User: The target is a response regulator from Parasphingorhabdus sp.

Target sequence: MARILIADDDALIGEVVSHILKERGHEVVVADDGAEALEMILLDRPDIIILDNLMPGLKGIEVFTRLQNRTTTATIPVIMLTAQTGRNHMVEAYDAGVTDYMTKPFEPACLADRISDIVDRKCRKLQSSEEPV

Starting minibinder: SITDRFFSIVLEIAGKGKAELVEEFRRRYEELFENGASLDEFRKLFSEYFKKLTADLPEETRGKIAMQMFYFLNYTKSLVAARNQ

This is the structural model for those sequences.
């Protein structure tokens, strides 16, 4: 179980993502723009962030950049979820340090599986660091 | 048809009081398809009608409509791709 923030101004996408991930036992909060997302993240740190890039006002990549500039949020895994297509956009996102990149529309199971993979990696890492000496 | 089934299911979930709105949604969907609209135009249409249909509905019902619309949007993506071959 993870706490997940989705930032997307498309209410349908926010509801779809929330529905998919809540059925997998995750807690989900929705932000309707980048400024709201940043405020919510800084107030209550999520385990995983999903960002749309093309939001009014503060774009997803700008939110990501600001998170990278703070040690308390720089390590939170970020999935870019966007309608923008093309290999150049994907490469640029990964080069910036984004954990994963998906285009809209997406397969629901694919999103759920990618979240599960991130959660499983965090769980294994946490268990390794907690091994008794 | 898959299209007929989708609009029938959405009306069933949303309730009979939404019949005019679902009919309007269908008309605009069909117009976009006939006019060779892009997937982005369909996505915007679906987002518009998701908000209109679900504004006064409970969360569970809203989620069911959202998933139905999203599956049909994925189906529409395949139709748009086939049209452009």
């Amino acid at each position: 179980m993870a706490r997940i923030l989705i930032a997307d101004d498309d209410a349908l996408i926010g509801e779809v993502v929330s529905h998919i991930l809540k059925e997998r036992g995750h807690e989900v909060v929705v932000a309707d723009d980048g400024a709201e997302a940043l405020e919510m993240i800084l107030l209550d740190r999520p385990d995983i962030i999903i960002l749309d890039n093309l939001m009014p006002g503060l774009k997803g990549i700008e939110v990501f950049t600001r998170l990278q500039n703070r040690t308390t949020t720089a390590t939170i895994p970020v999935i870019m979820l966007t309608a923008q297509t093309g290999r150049n956009h994907m490469v640029e996102a990964y080069d910036a340090g984004v954990t994963d990149y998906m285009t809209k529309p997406f397969e629901p199971a694919c999103l759920a599986d990618r979240i599960s993979d991130i959660v499983d990696r965090k769980c294994r890492k946490l268990q390794s660091s907690e091994e008794p000496v | 048809s898959i299209t007929d089934r989708f609009f029938s299911i959405v009306l069933e979930i949303a309730g009979k009081g939404k019949a005019e709105l679902v009919e309007e949604f269908r008309r605009r969907y069909e117009e976009l398809f006939e006019n060779g609209a892009s997937l982005d135009e369909f996505r915007k249409l679906f987002s518009e009608y998701f908000k209109k249909l679900t504004a006064d509905l409970p969360e569970e019902t809203r989620g069911k409509i959202a998933m139905q619309m999203f599956y049909f949007l994925n189906y529409t993506k395949s139709l748009v791709a086939a049209r452009n071959q």

Reply: All structures and binding outcomes discussed here are computed, not measured.

User: What do R62A and K77E do to the starting binder?

Reply: Predicted affinity stays about level, so the start remains the baseline. Alanine gives up a salt bridge to the target's E15, and glutamate only grazes the target's P105, where lysine packs. Neither original contact seems essential in this design.

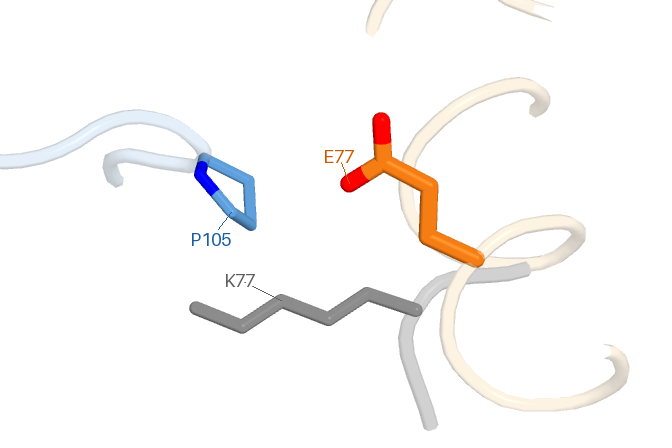
K77E beside the target's P105, with the old side chain gray, the new one orange and the target blue. These views use one predicted model apiece and draw its polar contacts as dashes; the text counts only contacts that most of the models share.

User: What about A66L with F70V?

Reply: The pair brings a large predicted loss, with no reliable placement of the binder. In the baseline, A66 rests against the target's E15, while F70 covers its I13, V16, P105, F106 and P108. Leucine may crowd the first site, or valine may underfill the second.

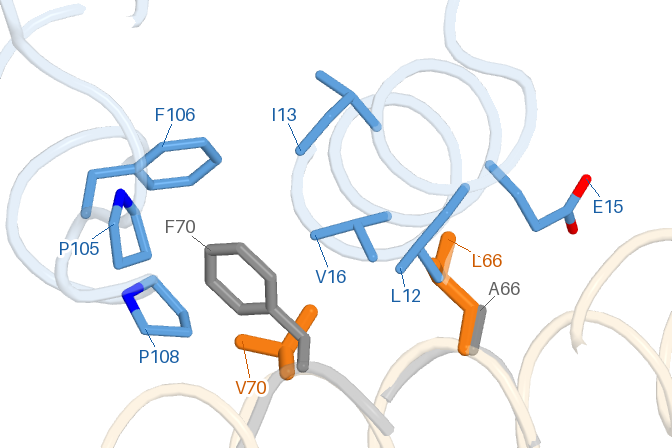
F70V and A66L overlaid on the earlier pose, near target residues E15, V16 and F106.

User: And M69I with F70H?

Reply: Predicted affinity rises, and both substitutions enter the baseline. Isoleucine keeps methionine's contact with the target's L12. Histidine loses the target's I13 but retains the other ring contacts and adds a hydrogen bond to its F106 backbone, which a phenylalanine side chain cannot make. The binder's L73 also settles against the target's P105. The new bond may help, though neither substitution is tested alone.

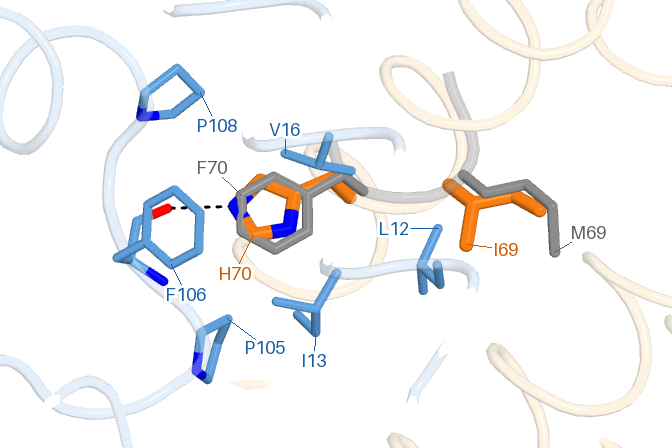
F70H and M69I with target residues L12, V16, P105, F106 and P108.

User: How does G63S fare?

Reply: It is computed to be favorable and is carried forward. Glycine only brushes the target's E15 and H19, whereas serine hydrogen-bonds to H19. A small hydroxyl seems to suit this polar spot, even though the binder's E59 loses its salt bridge to the target's K22 and sits near the like-charged E15.

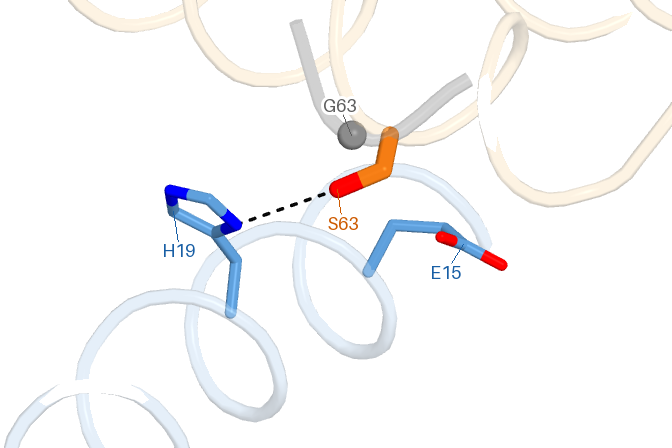
G63S with the target's E15 and H19.

User: What happens with A19K and F50Y?

Reply: The model sees little difference, and the baseline stands. Binder position 19 has no steady target contact with either side chain. Tyrosine lies against the target's A11, L12 and E15 just as phenylalanine does. Nearby, the binder's S63 gains packing against E15 while its R62 loses the salt bridge there.

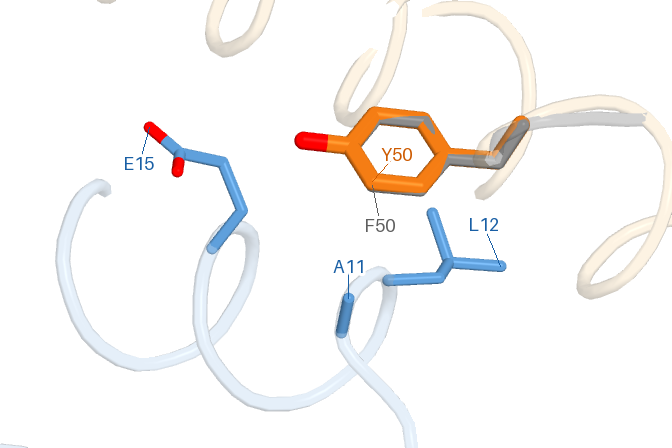
F50Y with the target's A11, L12 and E15.

User: Suppose F50Y comes with N74L instead.

Reply: This step gives a predicted gain, and both are kept. Y50 holds the same contacts, and the binder's R62 again loses its salt bridge. N74 touches the target's P105 and hydrogen-bonds to its F106 backbone; leucine trades that bond for broader packing across P105, F106 and E107. Since F50Y changes little alongside A19K, leucine is the likelier contributor, although this step does not isolate it.

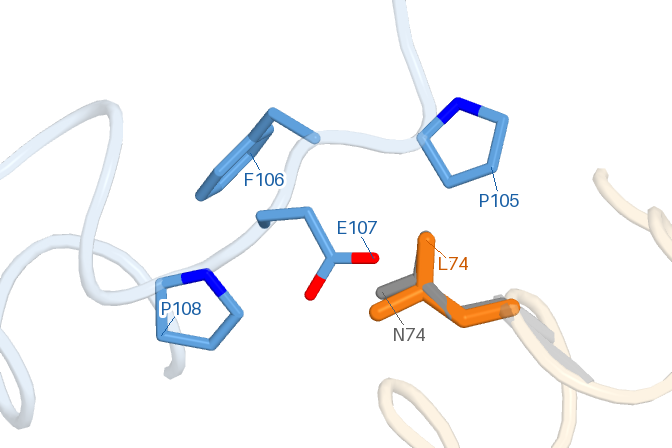
N74L with the target's P105, F106, E107 and P108.

User: What do A66N and Y71F give?

Reply: Predicted affinity falls sharply, so neither is kept. The binder adopts a different pose: position 66 leaves the target's E15, and F71 meets its I13, V17 and F106 as well as P108. Those extra contacts belong to a less favorable arrangement, perhaps because asparagine fits poorly where alanine sits.

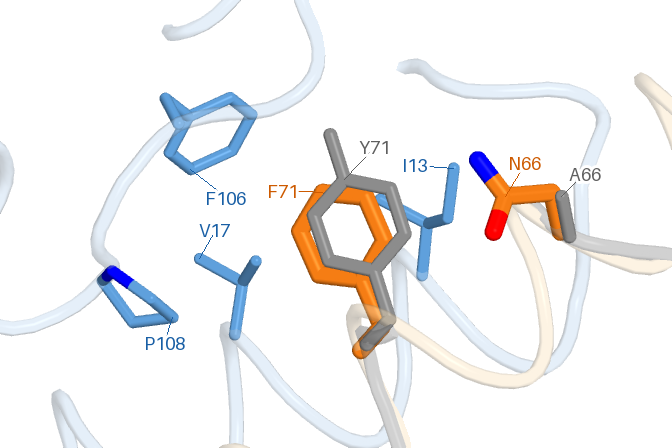
Y71F and A66N, with the old binder overlaid on the new pose, near target residues I13, V17, F106 and P108.

User: How about H70Y alone?

Reply: The variant is less likely to bind, by the model, and histidine stays. Tyrosine touches the same target residues and also hydrogen-bonds to the F106 backbone. However, the binder's R43, M67 and L74 lose packing against the target's K104, I20 and F106, respectively. The longer side chain may preserve its own contacts at the expense of others.

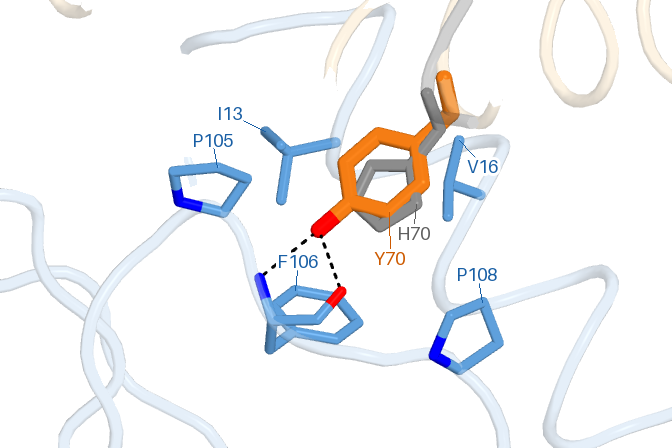
H70Y with target residues V16, P105, F106 and P108.

User: What does R62N do?

Reply: It is computed to be strongly unfavorable, yields no dependable pose and is dropped. The contacts do not explain this: R62 now only skims the target's E15, and alanine is tolerated here in the first step, albeit in a different background.

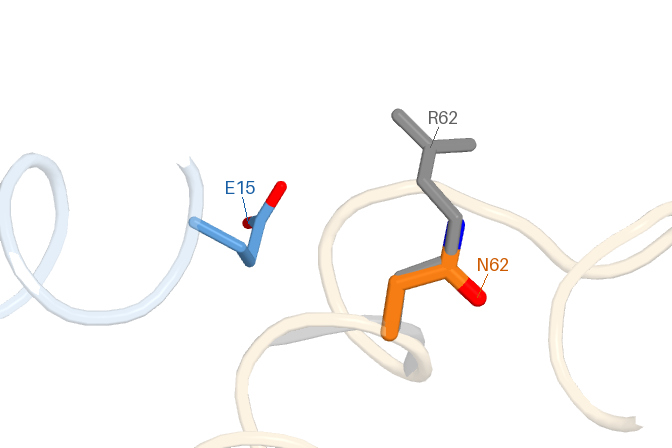
R62N overlaid on the earlier pose, beside the target's E15.

User: And S47L together with A66S?

Reply: There is a large predicted loss, leaving the baseline as it is. The model cannot place this variant with confidence. Leucine cannot reproduce S47's hydrogen bond to the target's D10, and serine adds a hydroxyl where A66 meets the target's E15. Either change could be responsible.

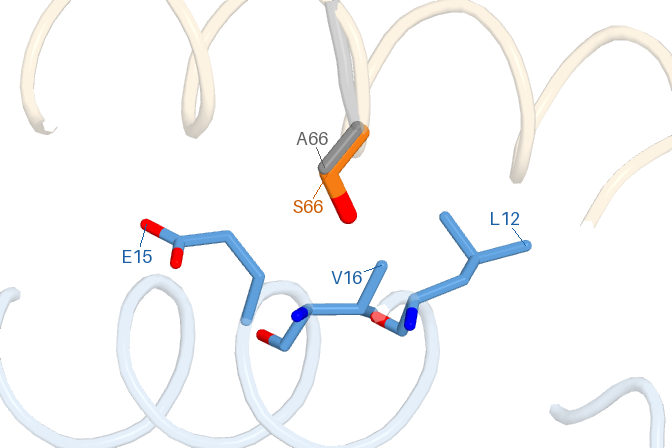
A66S overlaid on the earlier pose, with the target's L12, E15 and V16.

User: What comes of E59R with Y71F?

Reply: Predicted binding is essentially unchanged, and the pair is not adopted. Arginine replaces a like-charge approach to the target's E15 with a salt bridge, but comes close to its positive K22, so the effects may cancel. F71 keeps tyrosine's contact with the target's P108, which points toward A66N as the likelier cause of the earlier change in pose.

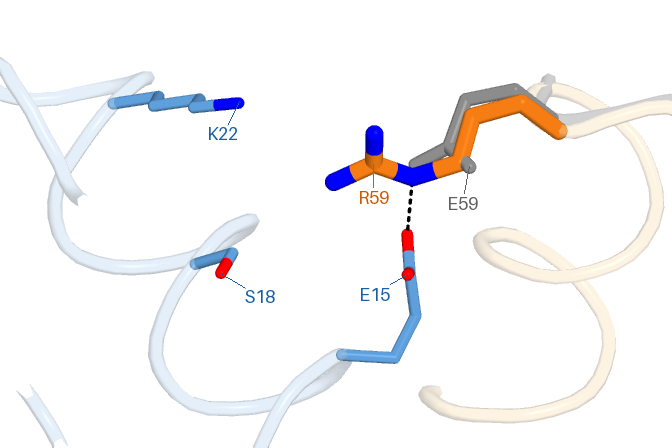
E59R with the target's E15, S18 and K22.

User: How do S47Y and A66V fare?

Reply: By the model, the binder becomes far less likely to bind, and both are discarded. No trustworthy pose emerges. Both substitutions enlarge small residues that lie against the target, S47 at D10 and A66 at E15, so crowding is plausible at either site.

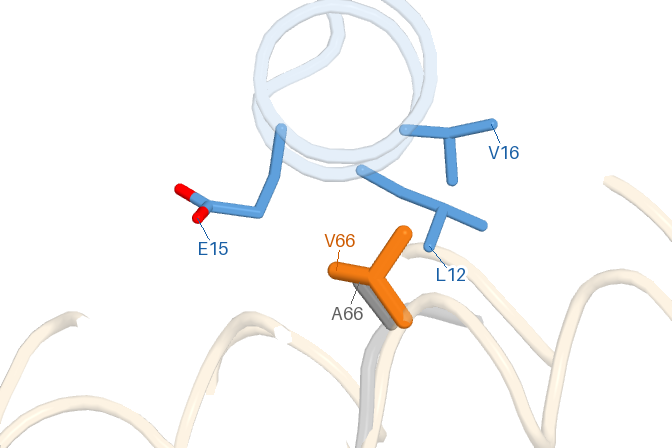
A66V overlaid on the earlier pose, with the target's L12, E15 and V16.

User: What about L74Q?

Reply: Predicted affinity drops steeply, so leucine remains. Glutamine hydrogen-bonds to the target's E107 and F106 backbone, yet loses leucine's packing against F106, while the binder's H70 loses contact with the target's P105. Nonpolar coverage appears to be worth more here than added hydrogen bonds, perhaps because an amide must shed water to form them.

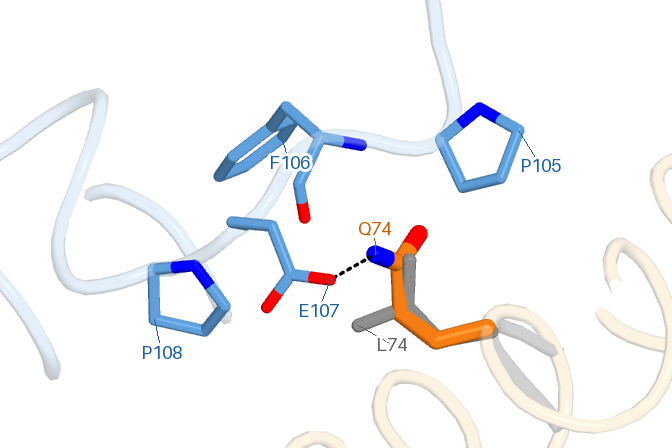
L74Q with the target's P105, F106, E107 and P108.

User: And F46H with E59A?

Reply: The prediction hardly moves, and the baseline is retained. Either ring at binder position 46 makes only glancing contact with the target's L12. Alanine removes the negative charge near the target's E15 without evident benefit, suggesting that this repulsion costs little.

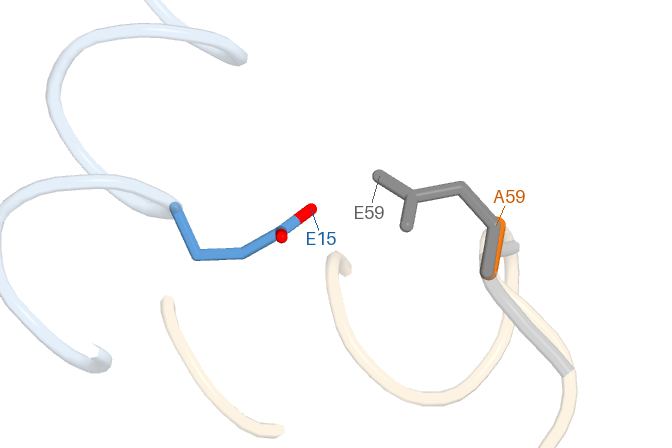
E59A beside the target's E15.

User: What happens with R62K and A66L?

Reply: This step is computed to be very unfavorable and is set aside, with no well-defined pose. Lysine preserves the charge of R62, which scarcely reaches the target's E15, while leucine adds bulk where A66 fits against that residue. Crowding is again plausible, but the R62N result means lysine cannot be cleared.

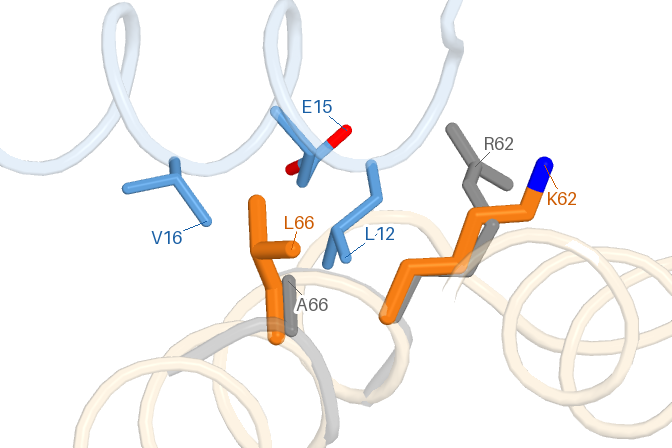
A66L and R62K overlaid on the earlier pose, with the target's L12, E15 and V16.

User: What does S47Y do by itself?

Reply: It produces a large predicted loss, so serine stays. Tyrosine lies against the target's D10 and A11 but forfeits the hydrogen bond to D10. The binder's L39 and R43 lose packing against the target's P105 and K104, and its M67 exchanges the target's I20 for P108. A bulky ring here seems to disturb how the wider interface sits.

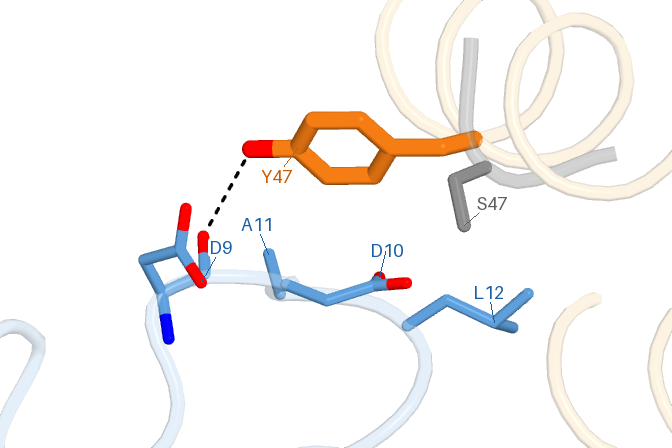
S47Y with the target's D9, D10, A11 and L12.

User: How about L74W?

Reply: Predicted affinity falls, and the baseline keeps leucine. Tryptophan covers the same target residues, P105, F106 and E107, and the binder's M67 even gains contact with the target's P108. The contacts offer no clear explanation, though the large, rigid ring may fit this loop less comfortably.

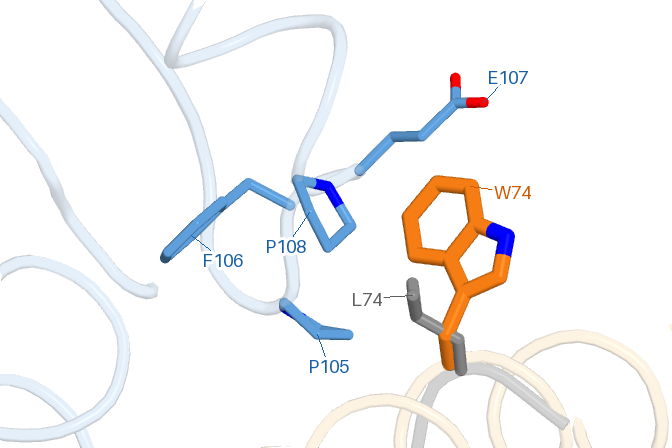
L74W with the target's P105, F106, E107 and P108.

User: What do M67H and H70L give?

Reply: Binding is much less likely, by the model, and the pair is rejected. Its placement is uncertain. In the baseline, flexible M67 spans the target's V16, H19 and I20, a partly nonpolar surface that may suit histidine poorly. Leucine at binder position 70 also cannot make histidine's hydrogen bond to the target's F106 backbone. The two effects cannot be separated.

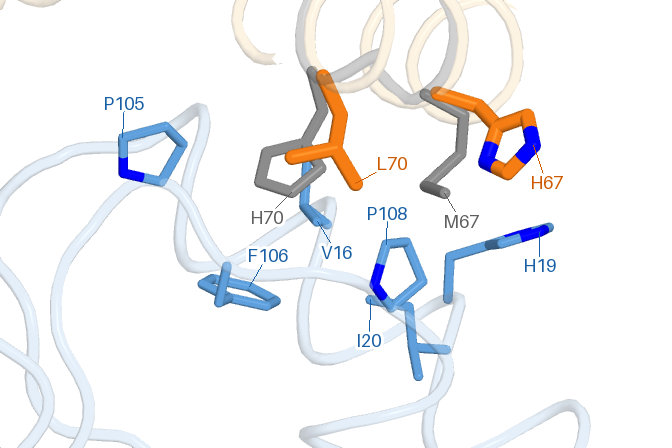
H70L and M67H overlaid on the earlier pose, near target residues V16, H19, I20 and F106.

User: And L73H with L74F?

Reply: The predicted loss is large, and neither is carried forward. H73 still meets the target's P105, and F74 still covers its P105, F106 and E107. Elsewhere, the binder's L39 loses P105, and its R43 loses both packing and a like-charge approach to the target's K104. The two rings may nudge the neighboring binder helix away from this loop.

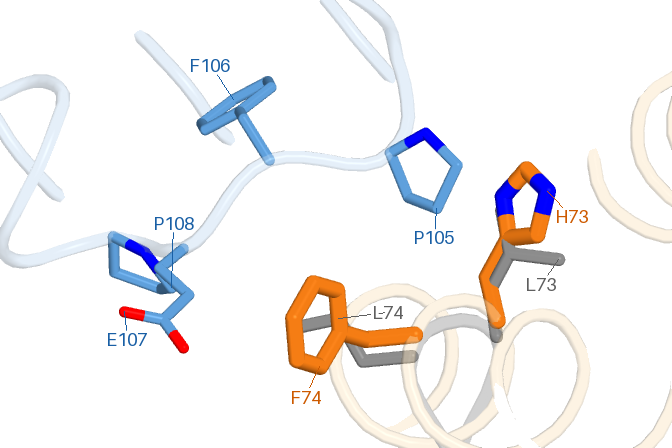
L74F and L73H with the target's P105, F106, E107 and P108.

User: Which design is best overall, and what does this target want from a binder?

Reply: The best carries F50Y, G63S, M69I, F70H and N74L. Its predicted binding is far better than the start's, and its interface is modelled with confidence.

Final sequence: SITDRFFSIVLEIAGKGKAELVEEFRRRYEELFENGASLDEFRKLFSEYYKKLTADLPEETRSKIAMQIHYFLLYTKSLVAARNQ

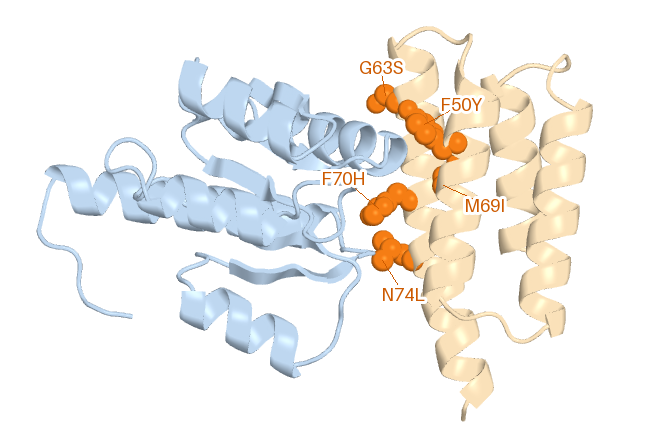
The whole final complex, with the target pale blue, the binder pale orange and side chains that differ from the start as orange spheres.

The predictions favor close, moderately sized packing around the target's loop at P105 to E107 and the adjoining P108. At binder position 70, they favor histidine, a compact ring that also hydrogen-bonds to the target's F106 backbone. At 74, leucine does better than polar glutamine or bulky tryptophan. The binder's L39, Y71 and L73 complete this patch.

Along the target helix from A11 to I20, the favored design packs with an aromatic ring at binder position 50 and nonpolar side chains at 66, 67 and 69. Small hydroxyls suit the polar sites, with the binder's S47 bonding to the target's D10 and its S63 to the target's H19. The binder's R43 adds a salt bridge to D10.

The predictions argue against bulk at binder position 47, tyrosine at 70 and asparagine at 62. Alanine is the safest choice at 66, since every replacement accompanies a large predicted loss, although always with a second substitution. Variants that change the charge at 59 make little difference, and an added hydrogen bond appears useful only when the surrounding packing largely survives.